Target, the AAA domain-containing protein of Aeromonas veronii: LDLWGQIHSSAEFVWGPSCWHDIRGPVEGKHFVPKQALHVLKMLEDYLQHHETLPDVYIITPFKQIKKELQSYLKKALSSHEKLGTPLQEWLTHRIGTVHTFQGQEEKNVILVLGLSIDKSGAANWASSKPNLLNVALTRAQKRVYIVGCKETWGSLPFFSDALKDLESKPVVQANRAISLPSMQGDTYLKVPSYS

Starting nanobody, numbered sequentially along the chain: QVQLVESGGGLVQPGGSLRLSCAASGFHLRLFDSSWVRQAPGEGFEWVSSIDDDGNIYDGDSAKGRFTTSRDDAKNTLYLQMSNLQPEDTGVYYCATFSLFSPDPRFASWGQGTQVTVSS

Predicted complex (target, then binder):
């Protein structure tokens, strides 16, 4: 009946391969970019469309403000899920943190939330001068790493330029608007408008 | 994995109107692209319309001028207001969402469909 369940083993992952998602927007406070929190929420809810529990992921950030704001944002947004099989507060506490939180630990997926806007390059220069801390964050991923942040602010900085180069050298599969039709006779796709 | 439930279909005379609903649970429609797709008896699927997470609406050729897609974020529900219905609009109408991050169509979510029949 679920014709798609047996094919999922051939699919990579709902979020695609490792990738740098270029998400920029206004900063609130010192470091927090609410659009980046919204992007993380979209990733989590996309996963939840096909699972009853939150994913095995570490969400890592270089700044304590982002940790706190992200935990609060996600708690508010996810509290309304009726069928969530994961104890939400416990998950938020243990899965979201700074680099110190996850030192010595690994997980299948890592999301790195950078923060900052284009006009806050000074804080980005300071954070990027600590390559051991950020390298630890990126190497916590057993299978996939997803960077959420402004490429212009971070991408030319010492450690992050290497990360950007590595991620851009891999095949990147963008979400598309093709819709799989419920048919045994094949993968019929409908054309829908692309969005930018 | 049925998290989308369509309703509002039925039998209507040519020229009539119907309003279809698609209630979502387990995720927030406003975060994703959502589409209406239909299938006439013995035929393939046809894209009807879509609404993106910014609220922009995209209509297929069959929908232009006759159908209006909308989303009520508070009710987590997608709507298709159909007017001036004709016999060729007969079919099963589905709502669907798809992943923003993977092109694999197996990560799309579909409802079970609601039947629309336009007949005298």
């Amino acid at each position: 009946l679920d014709l798609w369940g047996q094919i999922h083993s051939s699919a990579e992952f709902v979020w695609g391969p490792s990738c740098w998602h270029d998400i920029r927007g206004p900063v609130e406070g010192k470091h927090f970019v609410p659009k980046q929190a919204l992007h993380v929420l979209k990733m989590l809810e996309d996963y939840l469309q096909h699972h009853e529990t939150l994913p095995d992921v570490y969400i890592i950030t270089p700044f304590k403000q982002i940790k706190k704001e992200l935990q609060s944002y996600l708690k508010k947004a996810l509290s309304s899920h009726e069928k969530l099989g994961t104890p939400l507060q416990e998950w938020l506490t243990h899965r979201i943190g700074t680099v110190h939180t996850f030192q010595g630990q690994e997980e299948k997926n890592v999301i790195l939330v950078l923060g900052l806007s284009i006009d806050k390059s000074g804080a980005a220069n300071w954070a990027s001068s600590k390559p051991n801390l950020l390298n630890v964050a990126l190497t916590r991923a057993q299978k996939r790493v997803y960077i959420v942040g402004c490429k212009e602010t971070w991408g030319s900085l010492p450690f992050f330029s290497d990360a950007l180069k590595d991620l851009e050298s891999k095949p990147v599969v963008q979400a598309n608007r093709a819709i799989s039709l419920p048919s045994m006779q094949g993968d019929t796709y409908l054309k829908v408008p692309s969005y930018s | 994995q049925v998290q989308l439930v369509e309703s509002g279909g039925g039998l209507v005379q040519p020229g009539g109107s119907l309003r279809l609903s698609c209630a979502a649970s387990g995720f927030h429609l406003r975060l994703f692209d959502s589409s209406w797709v239909r299938q006439a008896p013995g035929e393939g699927f046809e894209w009807v319309s879509s609404i993106d997470d910014d609220g922009n609406i995209y209509d297929g050729d069959s929908a232009k001028g006759r159908f209006t897609t909308s989303r009520d974020d508070a009710k987590n529900t997608l709507y298709l207001q159909m007017s001036n219905l004709q016999p060729e609009d007969t079919g099963v109408y589905y709502c669907a969402t798809f992943s923003l991050f993977s092109p694999d169509p197996r990560f799309a979510s579909w409802g079970q469909g609601t039947q629309v029949t336009v007949s005298s």

Every structure and binding effect described here is a computational prediction, and none has been measured in the laboratory.

## Position 98

What happens if the binder's CDR3 takes the swap F98→L? It is predicted to be helpful, and this variant becomes the current lead. F98 rests against the target's N176 and I179, whereas leucine only grazes Q49, A178 and I179. Less contact can evidently be better, perhaps because a smaller side chain lets the loop settle more comfortably.

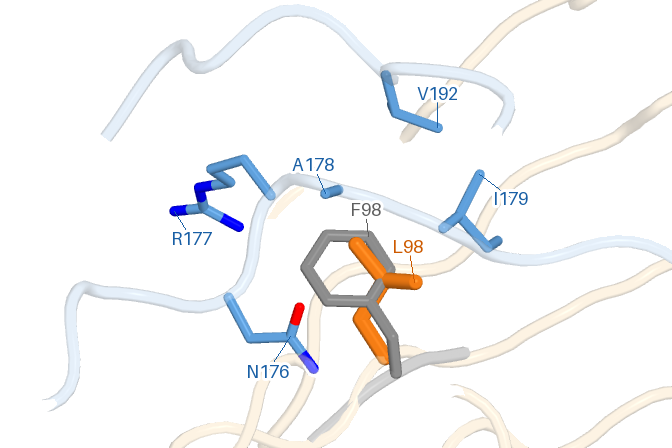
F98→L near the target's N176, A178 and I179, with the old side chain gray, the new one orange and target residues blue. Dashes in these pictures mark polar contacts in a single prediction; the text goes by what most predictions agree on, which may be fewer bonds.

## Three CDR3 positions

How does the binder fare with T97→N, F101→M and P103→S together? The set is predicted to be very harmful and is dropped. N97 keeps the hydrogen bond to the target's Q49, and the backbone of S103 gains one to N176. But F101 lies among the target's W15, H21, H39, K42, M43 and D46, and methionine loses H21 and D46. The missing ring is a plausible cause, though the swaps cannot be separated.

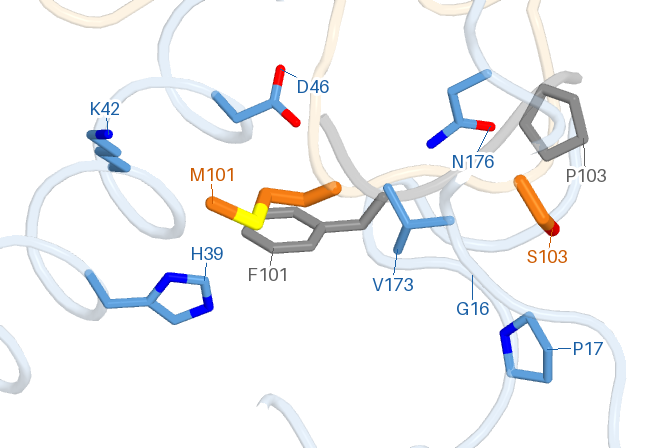
F101→M and P103→S with the target's H39, K42, D46 and N176.

## Position 104

What about reversing a CDR3 charge with D104→R? This is predicted to be harmful, so D104 stays. Aspartate hardly reaches the target's A11, while arginine forms a hydrogen bond to Y189. The binder also shifts, parting its L31 from the target's E45 and its D33 from R177. A new bond may not repay the rearrangement that comes with it.

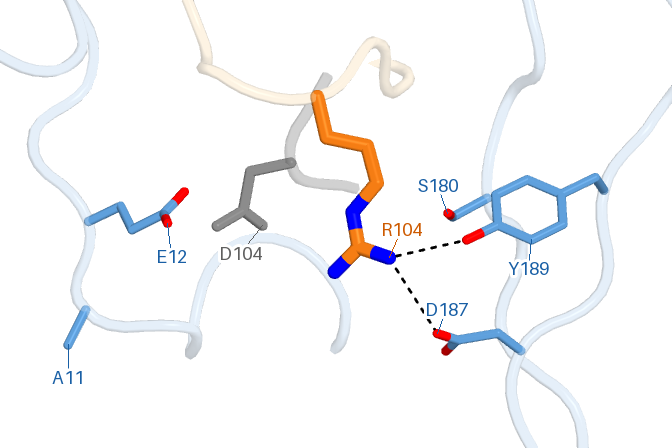
D104→R with the target's A11, E12 and Y189.

## CDR1 and CDR2 together

Suppose D33→T and S34→A in CDR1 join I57→T in CDR2: what follows? The combination is predicted to be helpful, and all three enter the current lead. D33 gives up its contact with the target's R177, and none of the new residues touches the target steadily. The binder repositions, bringing its H28 against the target's A77, L31 against K42 and framework W47 against L190. The benefit seems indirect and cannot be assigned to one swap.

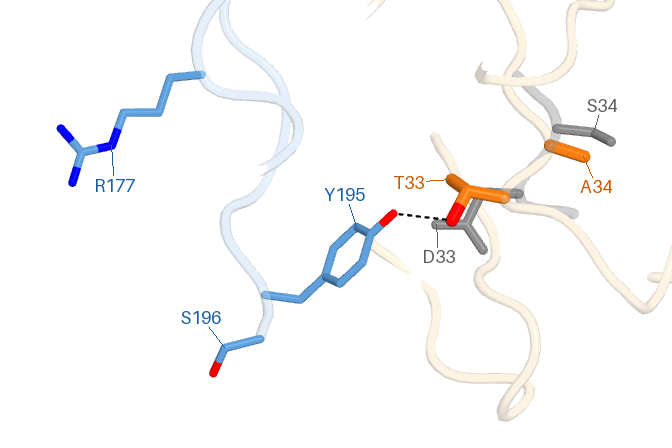
D33→T and S34→A near the target's R177 and Y195.

## Positions 31, 32 and 101

Can the binder take L31→N and F32→M in CDR1 along with F101→H? Together they are predicted to be very harmful, and none is kept. In the current lead, L31 meets the target's L41 and K42, F32 meets E45 and D46, and F101 fills its broad site alongside. The variant has no reliable bound arrangement, possibly because it loses so much nonpolar surface facing one target helix.

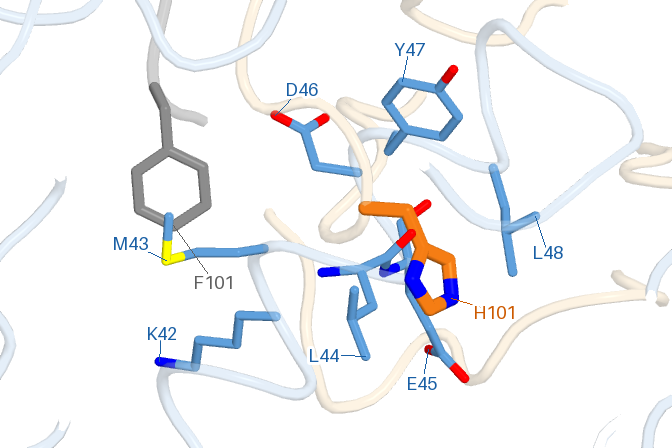
F101→H, overlaid on the earlier pose, with the target's K42, M43 and D46.

## Position 97

What does T97→I do in CDR3? The swap is predicted to be harmful, and threonine remains. T97 forms a hydrogen bond with the target's Q49, which isoleucine merely brushes as the binder shifts. Both side chains branch near the backbone, but only threonine has a hydroxyl, so the lost bond is the likely cost.

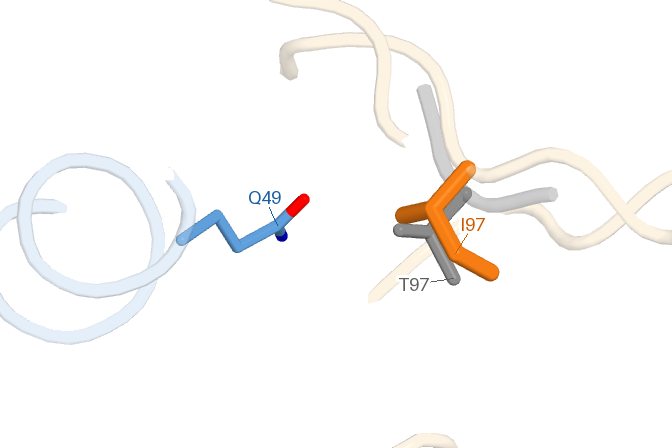
T97→I beside the target's Q49.

## Positions 32, 98 and 107

How do F32→Y, L98→I and F107→Y work out together? They are predicted to be very harmful, leaving the current lead unchanged. The original residues contact the target's E45 and D46, I179, and L181, respectively, but the variant cannot be placed with confidence. Two added hydroxyls and a moved branch look modest, yet may fit poorly in close quarters. Which one matters is unresolved.

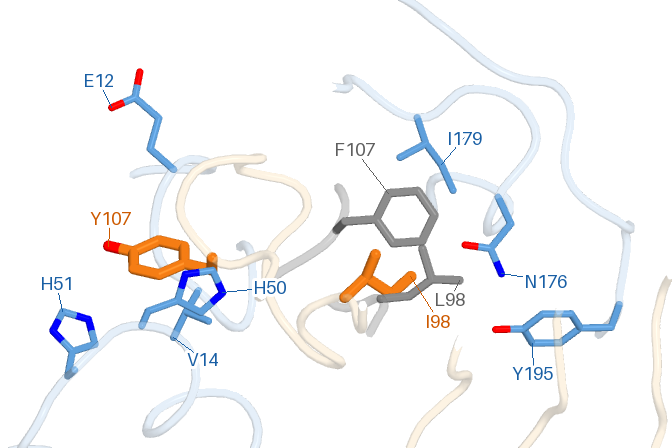
F107→Y and L98→I, overlaid on the earlier pose, with the target's V14, H50 and I179.

## Position 98 in a new setting

With its surroundings now altered, how does the binder respond to L98→F? The reversal is predicted to be harmful, so leucine is retained. Phenylalanine keeps the contact with the target's I179 and adds L190, but the binder moves, separating its V2, F27 and H28 from the target's L48, E45 and A77. Leucine is thus favored in both settings, perhaps because the ring interferes with seating elsewhere.

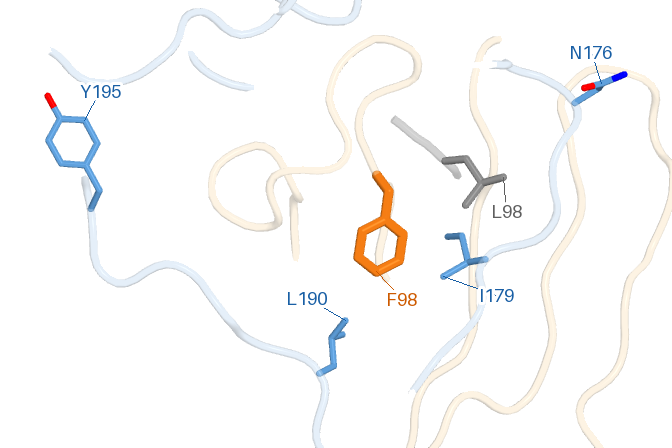
L98→F with the target's I179 and L190.

## Position 31

What comes of L31→A on its own? It is predicted to be very harmful and is discarded. Leucine lies against the target's L41 and K42, and with alanine no dependable pose emerges. A lone methyl presumably cannot reach the target's leucine or the hydrocarbon stem of its lysine.

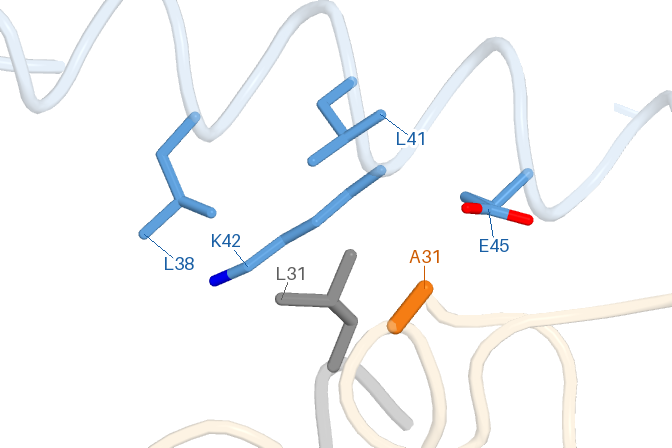
L31→A facing the target's L38, L41 and K42.

## Positions 27, 31 and 105

And if F27→P and L31→Y in CDR1 accompany P105→W in CDR3? This variant is predicted to be very harmful and goes no further. F27 normally covers the target's E45 and Q49, L31 meets L41 and K42, and P105 skims V173, A178 and I179. The variant's placement is uncertain. Proline may distort CDR1, or the larger rings may crowd the interface.

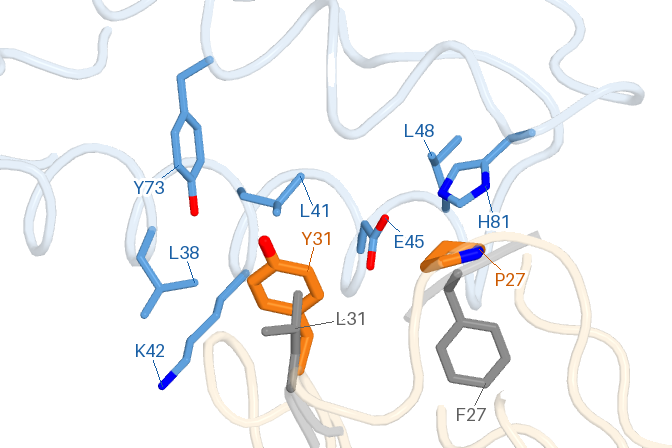
L31→Y and F27→P, overlaid on the earlier pose, with the target's L41, K42 and E45.

## Position 99

What is the effect of S99→H in CDR3? It is predicted to be very harmful, so serine stays. S99 sits lightly against the target's D46 and H50. Histidine contacts V14, while the binder's V2 and H28 lose the target's L48 and A77. Bulk may be the trouble: a light contact need not mean spare room.

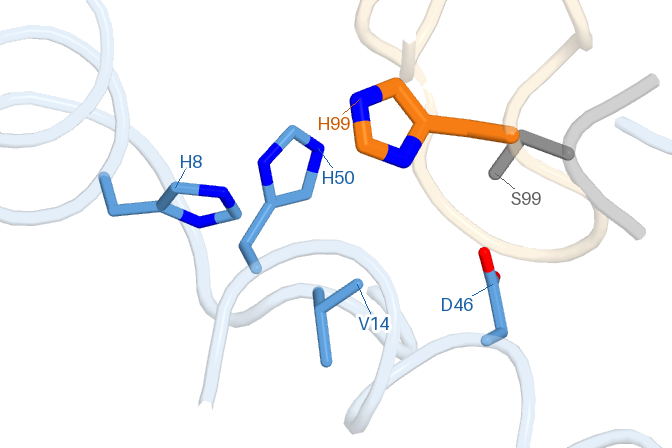
S99→H among the target's V14, D46 and H50.

## Positions 33 and 106

Where do T33→V in CDR1 and R106→E in CDR3 take the design? The pair is predicted to be helpful and joins the current lead. V33 gains a faint contact with the target's L181, and E106 loses arginine's faint one with I179. As the binder shifts, its Q1 meets the target's E52, F32 reaches Q49, and the L98 backbone forms a hydrogen bond to Q49. Better seating around Q49 may explain the gain, though neither swap is tested alone.

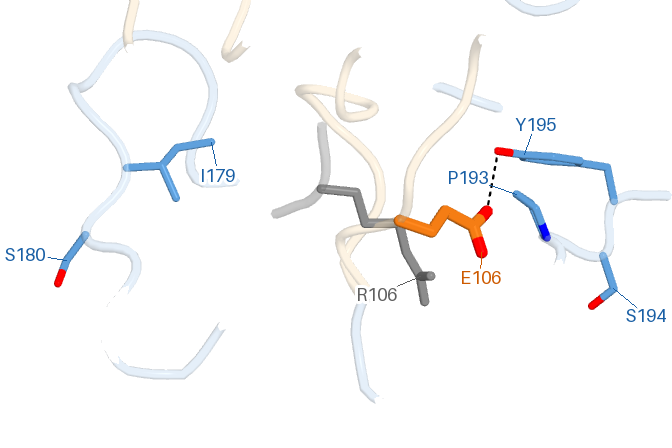
R106→E near the target's I179 and S180.

## Positions 50, 52 and 97

What if S50→Q and D52→E in CDR2 are combined with T97→I? The trio is predicted to be harmful and is set aside. Neither new CDR2 residue makes steady contact, although S50 grazes the target's L181 and M184. I97 again forfeits the hydrogen bond to the target's Q49, and the binder's F32, L98 and A108 also lose hold of it. This fits the result for T97→I alone, leaving the CDR2 swaps unjudged.

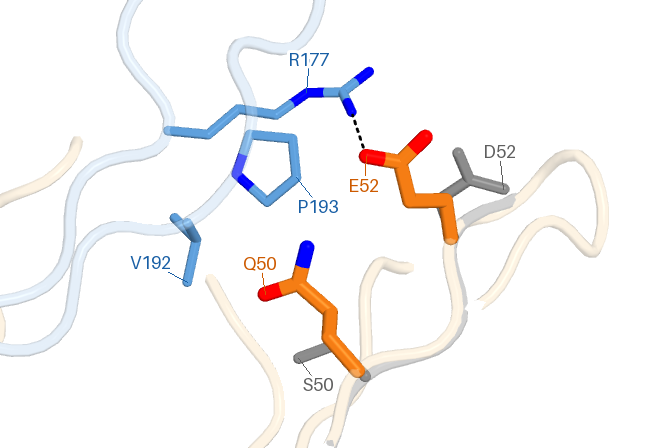
S50→Q and D52→E, with the old binder overlaid on the new pose, near the target's R177, V192 and P193.

## Position 105

How does P105→I play out? The swap is predicted to be harmful, and proline is kept. P105 now rests on the target's Y189, whereas isoleucine lies against R177 and I179. The binder shifts, and its F32 and L98 both lose the target's Q49. Proline restricts the backbone, so it may hold CDR3 in a useful shape.

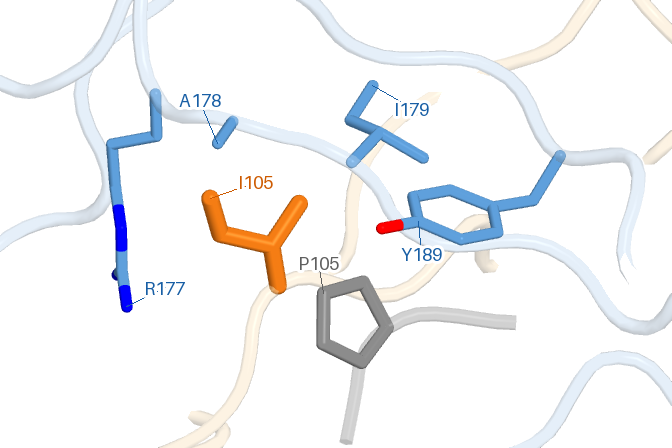
P105→I with the target's R177, I179 and Y189.

## Position 102

What does a negative charge from S102→D do in CDR3? It is predicted to be very harmful and is not adopted. Serine just reaches the target's V14, and aspartate brushes V14 and V173. The binder moves, costing its Q1, V2 and F27 their contacts with the target's E52, L48 and E45. A carboxylate beside valines may be unfavorable, although such light contacts hardly explain so large an effect.

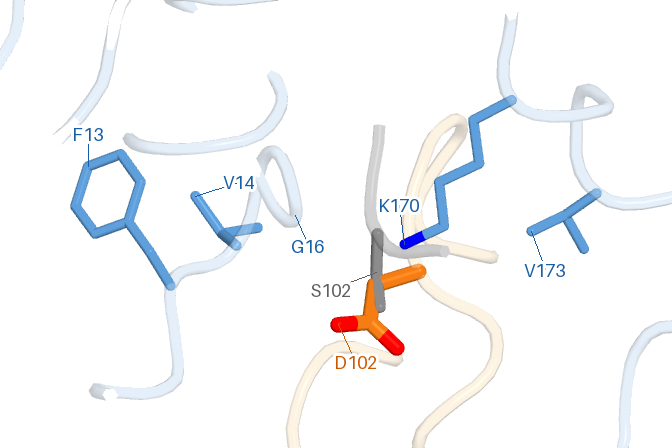
S102→D, with the old binder overlaid on the new pose, near the target's V14 and V173.

## Positions 32 and 106

What happens when F32→L comes with E106→D? The pair is predicted to be very harmful, and the current lead stands. F32 spans the target's E45, D46 and Q49, but leucine retains only Q49. D106 barely reaches the target's I179, where E106 has no steady contact. New hydrogen bonds from the binder's H28 to the target's S80 and H81 do not compensate. Losing the ring is the likelier cause, though unproven.

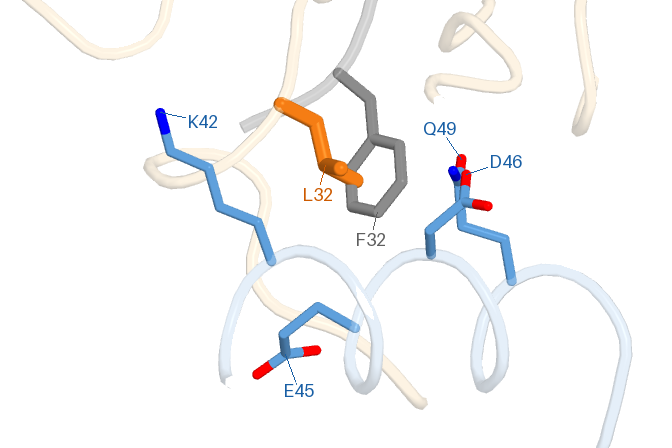
F32→L with the target's E45, D46 and Q49.

## Another side chain at 31

How does the binder respond to L31→Q? This swap is predicted to be very harmful, so leucine remains. L31 nestles among the target's L38, L41 and K42, and glutamine yields no trustworthy pose. Alanine lacks leucine's reach and glutamine has reach but is polar, which suggests that both size and hydrophobicity matter here.

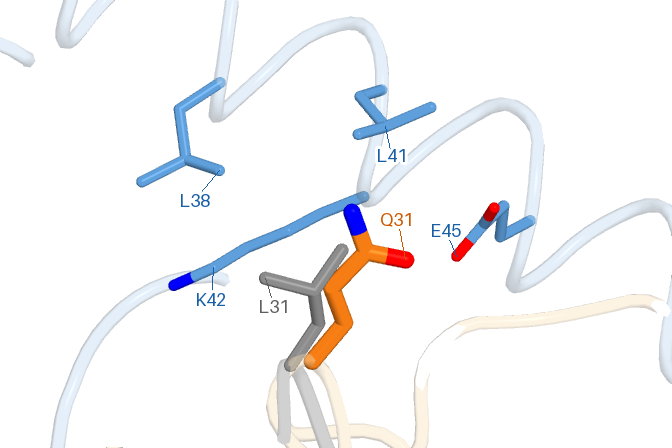
L31→Q, overlaid on the earlier pose, with the target's L38, L41 and K42.

## What the target favors

The best design overall carries D33→V, S34→A, I57→T, F98→L and R106→E, and is predicted to bind much better than the starting nanobody.

Its sequence: QVQLVESGGGLVQPGGSLRLSCAASGFHLRLFVASWVRQAPGEGFEWVSSIDDDGNTYDGDSAKGRFTTSRDDAKNTLYLQMSNLQPEDTGVYYCATLSLFSPDPEFASWGQGTQVTVSS

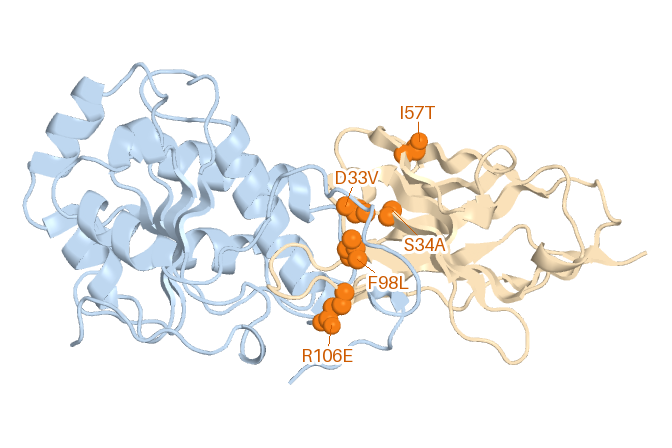
The final complex, with the target pale blue, the binder pale orange and side chains that differ from the start as orange spheres.

The predictions favor a binder anchored on the target helix running from L38 to H50. The clearest need is leucine at binder position 31, against the target's L38, L41 and K42. The rings of F27, F32 and F101 cover the same helix and look worth keeping, although each is changed only alongside other swaps. Position 97 favors a hydrogen-bonding partner for the target's Q49, which the binder's S109 and L98 backbone also engage. The binder's D53 supplies a salt bridge to the target's K42.

Around this core, the predictions prefer leucine to phenylalanine at binder position 98, small serines at 99 and 102, aspartate to arginine at 104, and proline at 105. The helpful swaps all involve residues with little direct contact in the final design. What to avoid is a tiny or polar side chain at 31, bulk at 99, negative charge at 102, and new peripheral contacts that loosen the modelled grip on the helix.